Nanobody swaps against an Actinomycetes DUF427 domain-containing protein

Target, a DUF427 domain-containing protein from Actinomycetes: MDALRSHRHVRIELDDVLLAETECPVLLFETGLPTRYYIDRTDIDFSHLKPSPTQTICPYKGITSGYWSVEIGERLHPDLAWTYRHPTISVVEIAGMVAFYNEKLDIYVDQALLSRPSTHFG

Starting nanobody, numbered sequentially along the chain: EVQLVESGGGVVQPGGSLRLSCVASRIDFSIRWMAWYRQTPGNQRDWLATIKNSGKTFYADSVKGRFTVSRDNAKNTVYLQMNSLRPEDTALYYCRDAHTGYWGQGTLVTVSS

Structure prediction before any mutation:
């Protein structure tokens, strides 16, 4: 599991709404998972994000300190984003940053739309 | 509801310049992220530039260094300054309110030698 600070342009959309855009993501490479794009909170439009009580535990990253669902118009997309306030020391670079499930929304990296991966997360 | 009106399109020679404007109404413009896109016949709309409410800007590689996005919050207006225009920049240009996904009707730019 490796965390990489990057200058790639990342734009995240759902239902034609822009949720996040940055040129300073942290890329997290994990065995058996798609690359996750962790984004500084100042680069996220929280107006569509609704806090969720969901919590998950990863032996390698720690315990999530927050989850968000995404609400656009009348549609609610449950539990699409998460954060670790106190990740394990091996991935301290992601502390307080927010990542989104690649499986459930559109991620553009350097203007190329990523294929949505197929994982047990959906 | 959001209304976006683009203007400033026209015919220009290669190497020329144009400035597009997009006036927004019925929104709190000062907190919105605004974007410019363009579309050629038979193709999807291509993202060109974003300007956040903070003034932070992002550009597609195809226009970086030639196009500049800016905003005037007092006039509820976003601009696209287009320099060093090329025939491949010929397109219908749209502004977009990134929060709602609403589009304007577009303004046509033709670069013709």
């Amino acid at each position: 599991m490796d965390a990489l600070r990057s200058h790639r342009h990342v734009r995240i959309e759902l239902d034609d709404v822009l949720l996040a855009e940055t040129e300073c993501p942290v890329l997290l490479f994990e065995t058996g998972l798609p690359t996750r794009y962790y984004i500084d909170r100042t680069d996220i439009d929280f107006s569509h994000l609704k806090p969720s009580p969901t919590q998950t535990i990863c032996p390698y990253k720690g315990i999530t300190s927050g989850y968000w669902s995404v609400e656009i118009g009348e549609r609610l997309h449950p539990d699409l984003a998460w954060t670790y306030r106190h990740p394990t020391i091996s991935v301290v670079e992601i502390a307080g940053m927010v990542a989104f499930y690649n499986e459930k929304l559109d991620i553009y990296v350097d203007q190329a739309l990523l294929s949505r991966p197929s994982t047990h997360f959906g | 509801e959001v209304q976006l009106v683009e203007s400033g399109g026209g015919v220009v020679q290669p190497g020329g310049s144009l400035r597009l404007s997009c006036v927004a109404s019925r929104i709190d413009f000062s907190i919105r992220w605004m974007a410019w896109y363009r579309q050629t016949p038979g193709n999807q709309r291509d993202w060109l530039a974003t300007i956040k409410n903070s003034g932070k800007t992002f550009y597609a590689d195809s226009v970086k260094g030639r196009f500049t996005v800016s905003r005037d919050n007092a006039k509820n207006t976003v601009y696209l300054q287009m320099n060093s225009l090329r025939p491949e920049d010929t397109a219908l240009y749209y502004c977009r309110d990134a929060h709602t996904g609403y589009w304007g009707q577009g303004t046509l730019v033709t670069v013709s030698s």

All structures and binding effects here come from computer modelling, not from measurement.

Is the Ser54Asn + Ala98Arg + His99Tyr variant a weaker or stronger partner for the target than the starting nanobody? Prediction: much stronger, it appears. In CDR3, Arg98 keeps alanine's backbone hydrogen bond and packing with target Leu18. It adds a salt bridge to target Glu13 and a hydrogen bond to the Asp16 backbone, despite the like charge of target Arg11 nearby. Tyr99 trades histidine's hydrogen bond to target Ser47 for packing, and keeps its contacts with His48. Position 54, in CDR2, has no steady contact before or after.

Elsewhere, binder Arg96 moves its salt bridge from target Glu13 to Asp16, and binder Lys52 moves its hydrogen bond from the target backbone at Glu21 to Thr42. Arginine plausibly suits this acidic patch, but no swap can be credited alone. All three are carried forward in the best design so far.

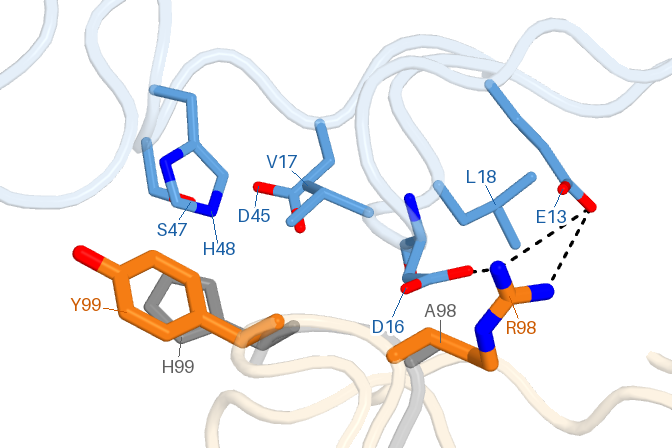
His99Tyr and Ala98Arg near target Glu13, Asp16, Leu18, Ser47 and His48, with old side chains gray, new ones orange and target residues blue. Each close-up shows one of several predicted models, with close polar atoms joined by dashes; a bond that most other predictions lack is treated as absent in the text.

What is the expected outcome of Trp33Phe relative to the best design so far? Prediction: binding is likely much impaired. Trp33, in CDR1, lies against target Leu18, Ala20, Asp43, Ile44 and Asp45. The variant has no reliable modelled pose, and the smaller ring may be unable to span that surface. Tryptophan stays.

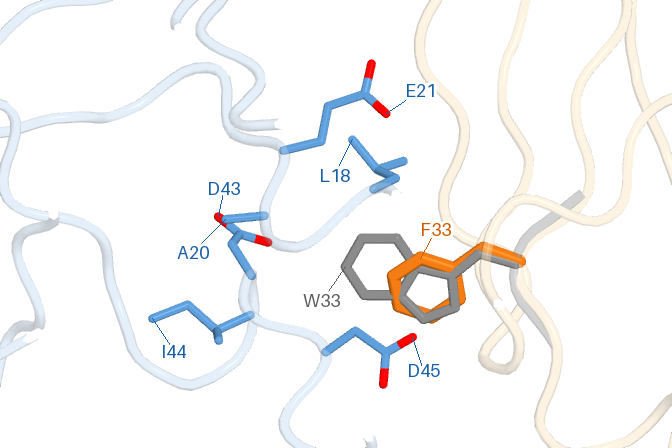
Trp33Phe, laid onto the earlier design's pose, with target Leu18, Ala20, Asp43, Ile44 and Asp45.

Does Trp33Phe + Arg98Ala + Tyr99His help or hurt? Prediction: it hurts badly. This returns CDR3 to its starting sequence, removing the arginine that pairs with target Glu13, while shrinking the ring beside Leu18. No trustworthy complex emerges, so the original loop does not rescue Phe33. The set is dropped.

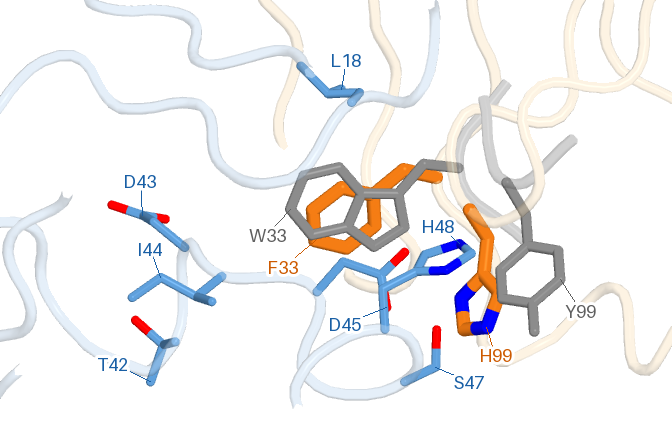
Tyr99His and Trp33Phe with target Leu18, Asp43, Ile44, Ser47 and His48.

Does Phe58Ser compromise binding? Prediction: yes, severely. Phe58, in CDR2, covers target His9, Glu21, Thr22 and Glu23. Even polar residues offer carbon surface for a ring to rest on, and serine is probably too small to cover it. The variant's placement is uncertain, and Phe58 remains.

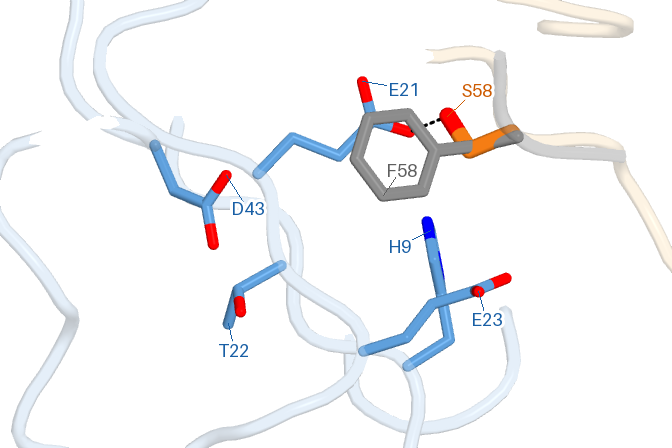
Phe58Ser with target His9, Glu21, Thr22 and Glu23.

With Lys52Arg + Tyr99Trp + Thr100Tyr, would you call the result a stronger or weaker binder? Prediction: far weaker. Lys52, in CDR2, forms a salt bridge with target Asp43, Tyr99 rests against Ser47 and His48, and Thr100, in CDR3, only grazes Val17. Every replacement is bulkier, so crowding is possible, but without a dependable pose the cause stays open. None is kept.

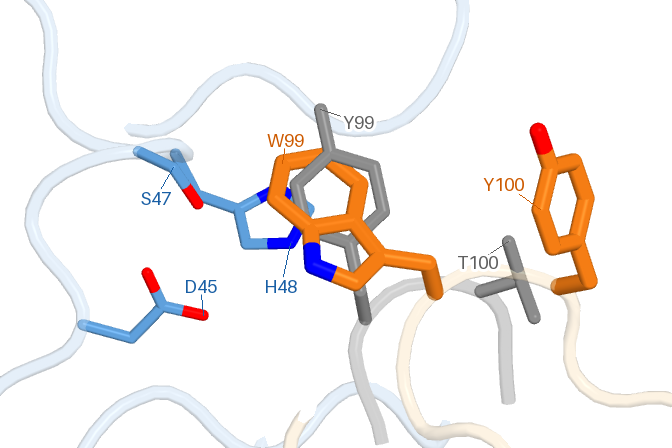
Tyr99Trp and Thr100Tyr with target Asp45, Ser47 and His48.

Does Thr50Arg + Phe58Asn + Tyr99Gln bind the target less or more avidly than the best design so far? Prediction: far less avidly, with no convincing complex. Thr50, in CDR2, touches and hydrogen-bonds to target Glu21. Arginine complements that charge but may be too long, and the other swaps remove the rings lying against target Thr22 and His48. The set is discarded.

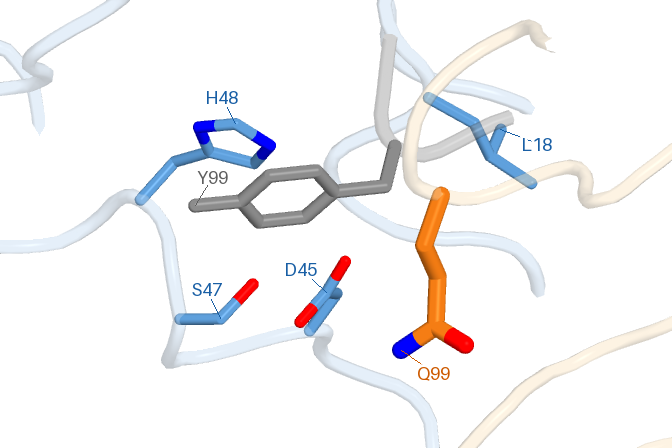
Tyr99Gln with target Leu18, Asp45, Ser47 and His48.

Is the Thr100Ile variant a weaker or stronger partner? Prediction: much weaker, it appears. Isoleucine keeps threonine's branched shape but lacks its hydroxyl, and the model cannot settle on a pose. Thr100 merely brushes target Val17, so contacts do not explain the loss. Threonine is retained.

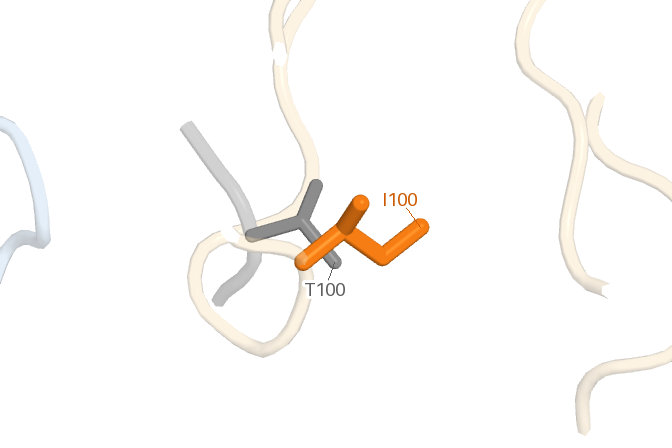
Thr100Ile, with no target residue close enough to be drawn.

What should we expect of Lys56Arg + Phe58Met + Gly101Asn? Prediction: binding is likely much impaired. Arginine keeps the charge that CDR2's Lys56 offers target Asp43, but methionine replaces the flat ring over Glu21 to Glu23. Asparagine may restrict CDR3 at Gly101, which hardly reaches target Asp16. With no reliable pose to separate these effects, all are set aside.

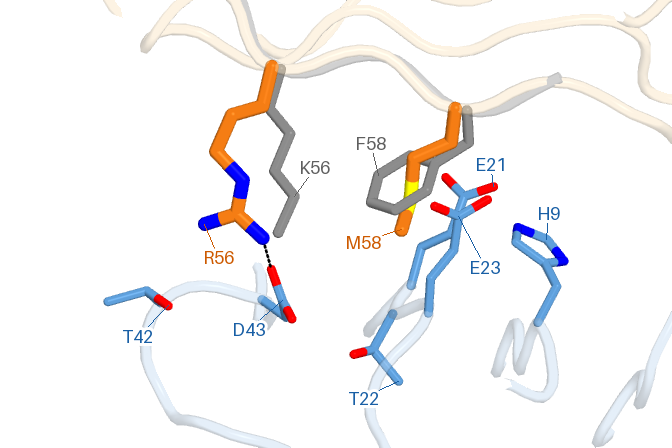
Phe58Met and Lys56Arg with target His9, Glu21, Thr22, Glu23 and Asp43.

Does Phe58Asp + Arg98Glu + Gly101Asn help or hurt? Prediction: it hurts greatly. In the existing pose, Asp58 would face target Glu21 and Glu23, and Glu98 would face Glu13, arginine's salt-bridge partner. Repulsion is a reasonable inference, though the variant cannot be placed with confidence and Asn101 may contribute. Nothing is carried forward.

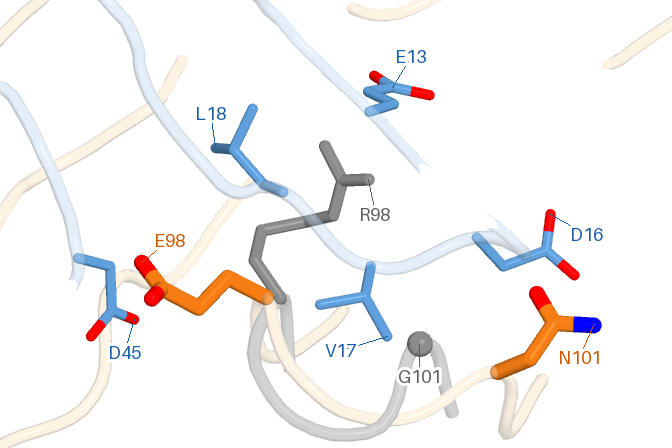
Arg98Glu and Gly101Asn, laid onto the earlier design's pose, with target Glu13, Asp16 and Leu18.

Is binding compromised by Phe58Arg + Arg96His + Arg98Ile? Prediction: yes, heavily. CDR3 loses the arginines that pair with target Asp16 and Glu13, and neither mostly neutral histidine nor isoleucine is likely to replace them. A positive charge instead of the ring at 58 does not make up the difference. The pose is unresolved, and the swaps are dropped.

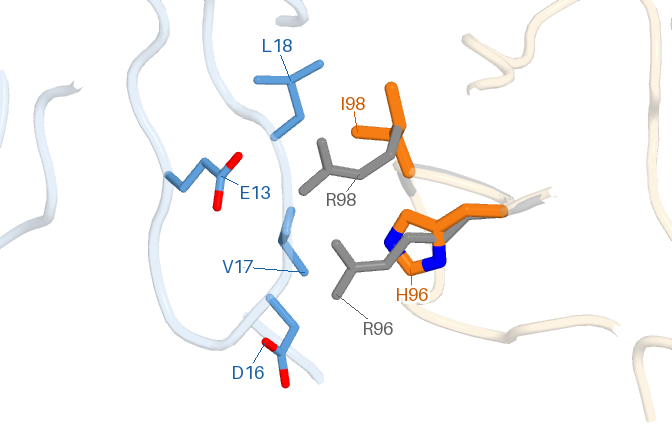
Arg98Ile and Arg96His, laid onto the earlier design's pose, with target Glu13, Asp16, Val17 and Leu18.

Would Thr50Tyr make a stronger or weaker binder? Prediction: far weaker, with no credible pose. Tyrosine also has a hydroxyl, but carries it on a large ring, probably too far out to reproduce threonine's close hydrogen bond with target Glu21. Thr50 stays.

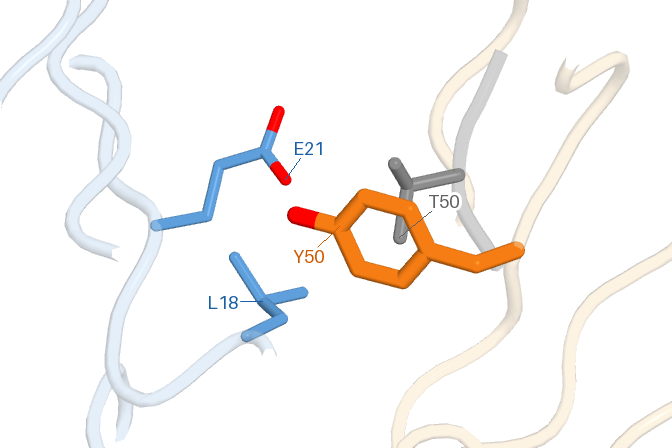
Thr50Tyr with target Leu18 and Glu21.

Does the Tyr99Val variant bind less or more avidly? Prediction: far less avidly. Tyr99 hydrogen-bonds to target His48 through its backbone, which valine could do in principle. A short, branched side chain may, however, lose the ring's packing against Ser47 and His48. No firm pose is available to confirm this, and tyrosine is kept.

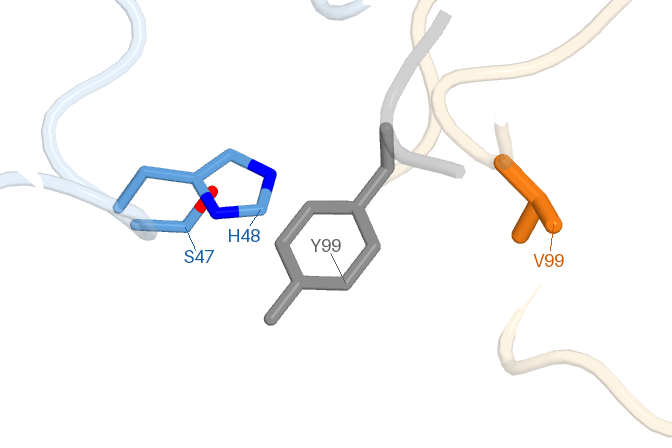
Tyr99Val, laid onto the earlier design's pose, with target Ser47 and His48.

Is Thr50Met + Phe58Tyr + Arg96Gln a weaker or stronger partner? Prediction: much weaker, it appears. Position 58 stays aromatic, but Met50 lacks the hydroxyl that meets target Glu21, and Gln96 lacks the charge that meets Asp16. The complex is too uncertain to judge Tyr58 separately, and the whole set is left behind.

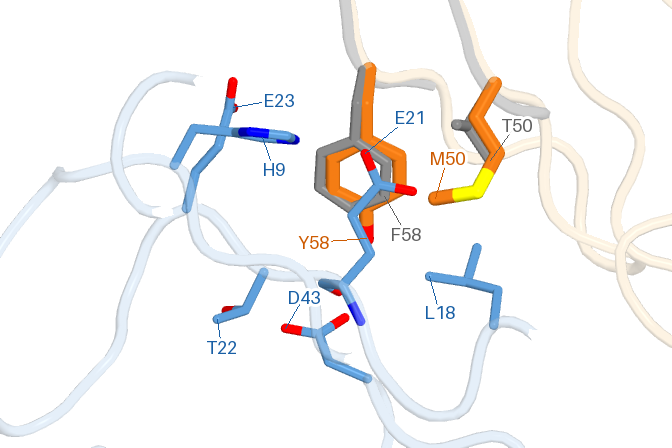
Phe58Tyr and Thr50Met, laid onto the earlier design's pose, with target His9, Glu21, Thr22 and Glu23.

How is Thr100Ser expected to compare with the best design so far? Prediction: binding is likely much impaired, and no clear pose forms. Serine keeps the hydroxyl and loses only a methyl group. The faint contact with target Val17 cannot account for this, but since isoleucine also fares poorly, both features may help shape CDR3. Thr100 remains.

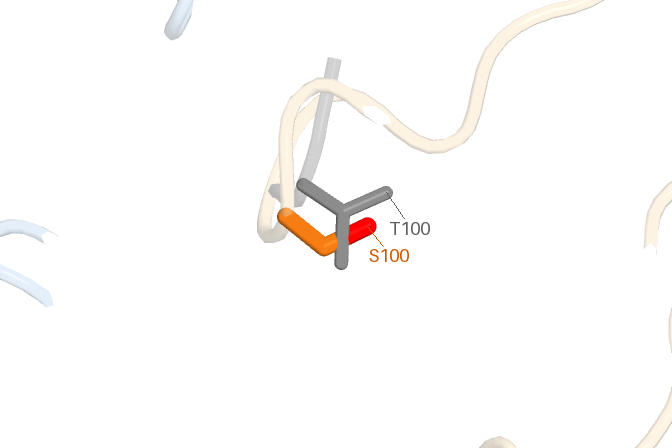
Thr100Ser, with no target residue near enough to be shown.

Does Thr50Leu help or hurt? Prediction: it hurts a great deal. Leucine cannot donate a side-chain hydrogen bond to target Glu21, and the variant finds no dependable placement. Every replacement so far is larger than threonine, so size may matter as much as polarity. The swap is not kept.

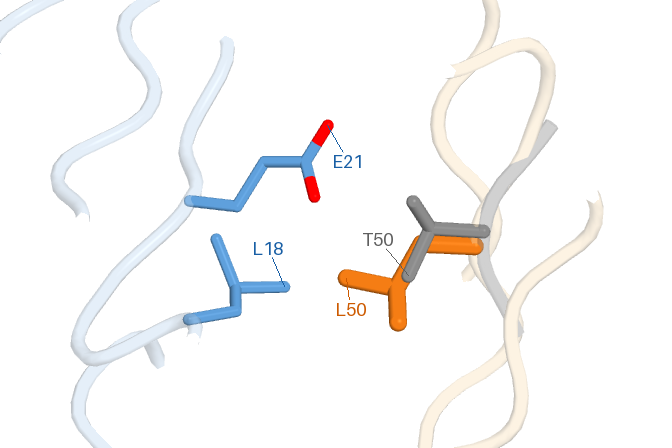
Thr50Leu beside target Leu18 and Glu21.

Does Lys52Leu compromise binding? Prediction: it doesn't; it strengthens it. Lysine's salt bridge to target Asp43 and hydrogen bond to the Thr42 backbone disappear, and leucine only skims those residues, so contacts alone do not explain the gain. Binder Lys56 already pairs with Asp43, and a second lysine may not repay the cost of shedding its water. Leu52 joins the best design so far.

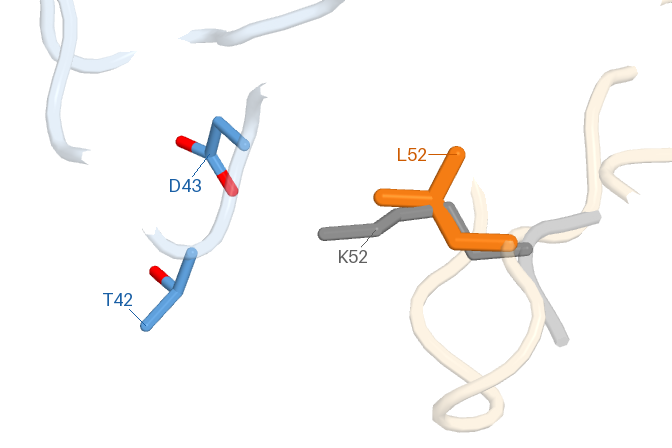
Lys52Leu with target Thr42 and Asp43.

Would you call the Asn54Leu variant a stronger or weaker binder? Prediction: far weaker, with no reliable pose. Asn54 makes only glancing contact with target Thr42, too little to explain the result. Asparagine often suits tight turns, so leucine might disturb CDR2 itself. Asn54 is retained.

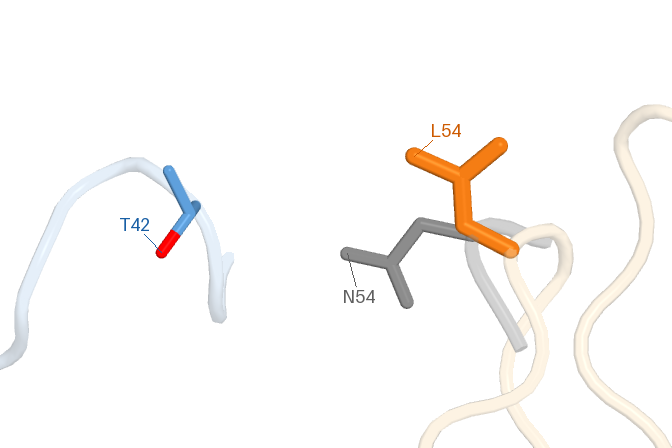
Asn54Leu with target Thr42.

Does Trp33Glu + Arg96Glu + Arg98Leu bind less or more avidly? Prediction: far less avidly. The ring spanning target Leu18 to Ala20 and Asp43 to Asp45 goes, as do the arginines paired with Asp16 and Glu13. The new glutamates would probably be repelled by those acidic surroundings, although the model offers no trustworthy complex. All are dropped.

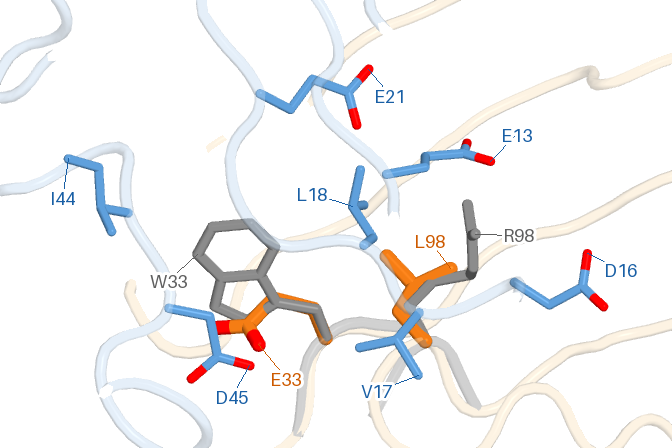
Arg98Leu and Trp33Glu, laid onto the earlier design's pose, with target Glu13, Asp16, Leu18, Ile44 and Asp45.

Is Trp33Ser + Arg98Phe + Tyr99Arg a weaker or stronger partner? Prediction: much weaker, it appears. Ser33 hydrogen-bonds to target Asp45 but loses tryptophan's broad packing. Phe98 keeps the contacts with target Leu18 while giving up Glu13 and Asp16, though binder Arg96 picks up Glu13. Arg99 hydrogen-bonds to target Ser47 and lies against His48, without the backbone bond to it. The new polar contacts seem not to repay the losses, and the set is not kept.

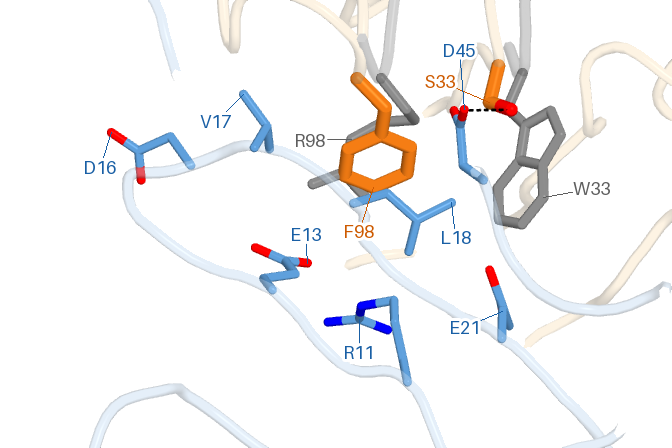
Arg98Phe and Trp33Ser with target Arg11, Glu13, Asp16, Leu18 and Asp45.

The best design overall carries Lys52Leu + Ser54Asn + Ala98Arg + His99Tyr. It has a confidently modelled interface and is predicted to bind far better than the starting nanobody.

Final sequence: EVQLVESGGGVVQPGGSLRLSCVASRIDFSIRWMAWYRQTPGNQRDWLATILNNGKTFYADSVKGRFTVSRDNAKNTVYLQMNSLRPEDTALYYCRDRYTGYWGQGTLVTVSS

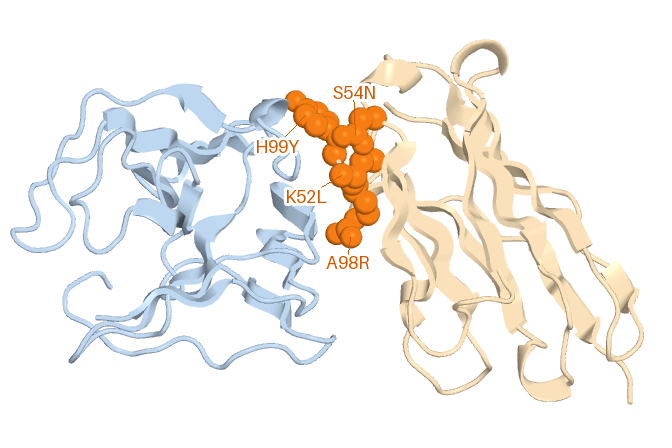
The whole final complex, with the target pale blue, the binder pale orange and the side chains that differ from the start as orange spheres.

For this target, the predictions favor broad aromatic packing: binder Trp33 across target Leu18 to Ala20 and Asp43 to Asp45, Phe58 over Glu21 to Glu23, and Tyr99 against Ser47 and His48. Framework Trp47 also rests on target His9 and Gln111, though it is never varied. Binder position 50 appears to need a small hydrogen-bond donor, threonine, for target Glu21.

They also favor selectively placed positive charge: binder Arg96 at target Asp16, Lys56 at Asp43, and Arg98 at Glu13, with its backbone bonded to Leu18. These positions change only in combined swaps, so their individual worth is less certain. At binder position 52, leucine is preferred to lysine despite the lost salt bridge.

The predictions argue against shrinking the binder's rings at 33, 58 or 99, enlarging Thr50, or setting acidic residues opposite the target's acidic patches. They also discourage treating binder Asn54 and Thr100 as free positions merely because they make so little contact.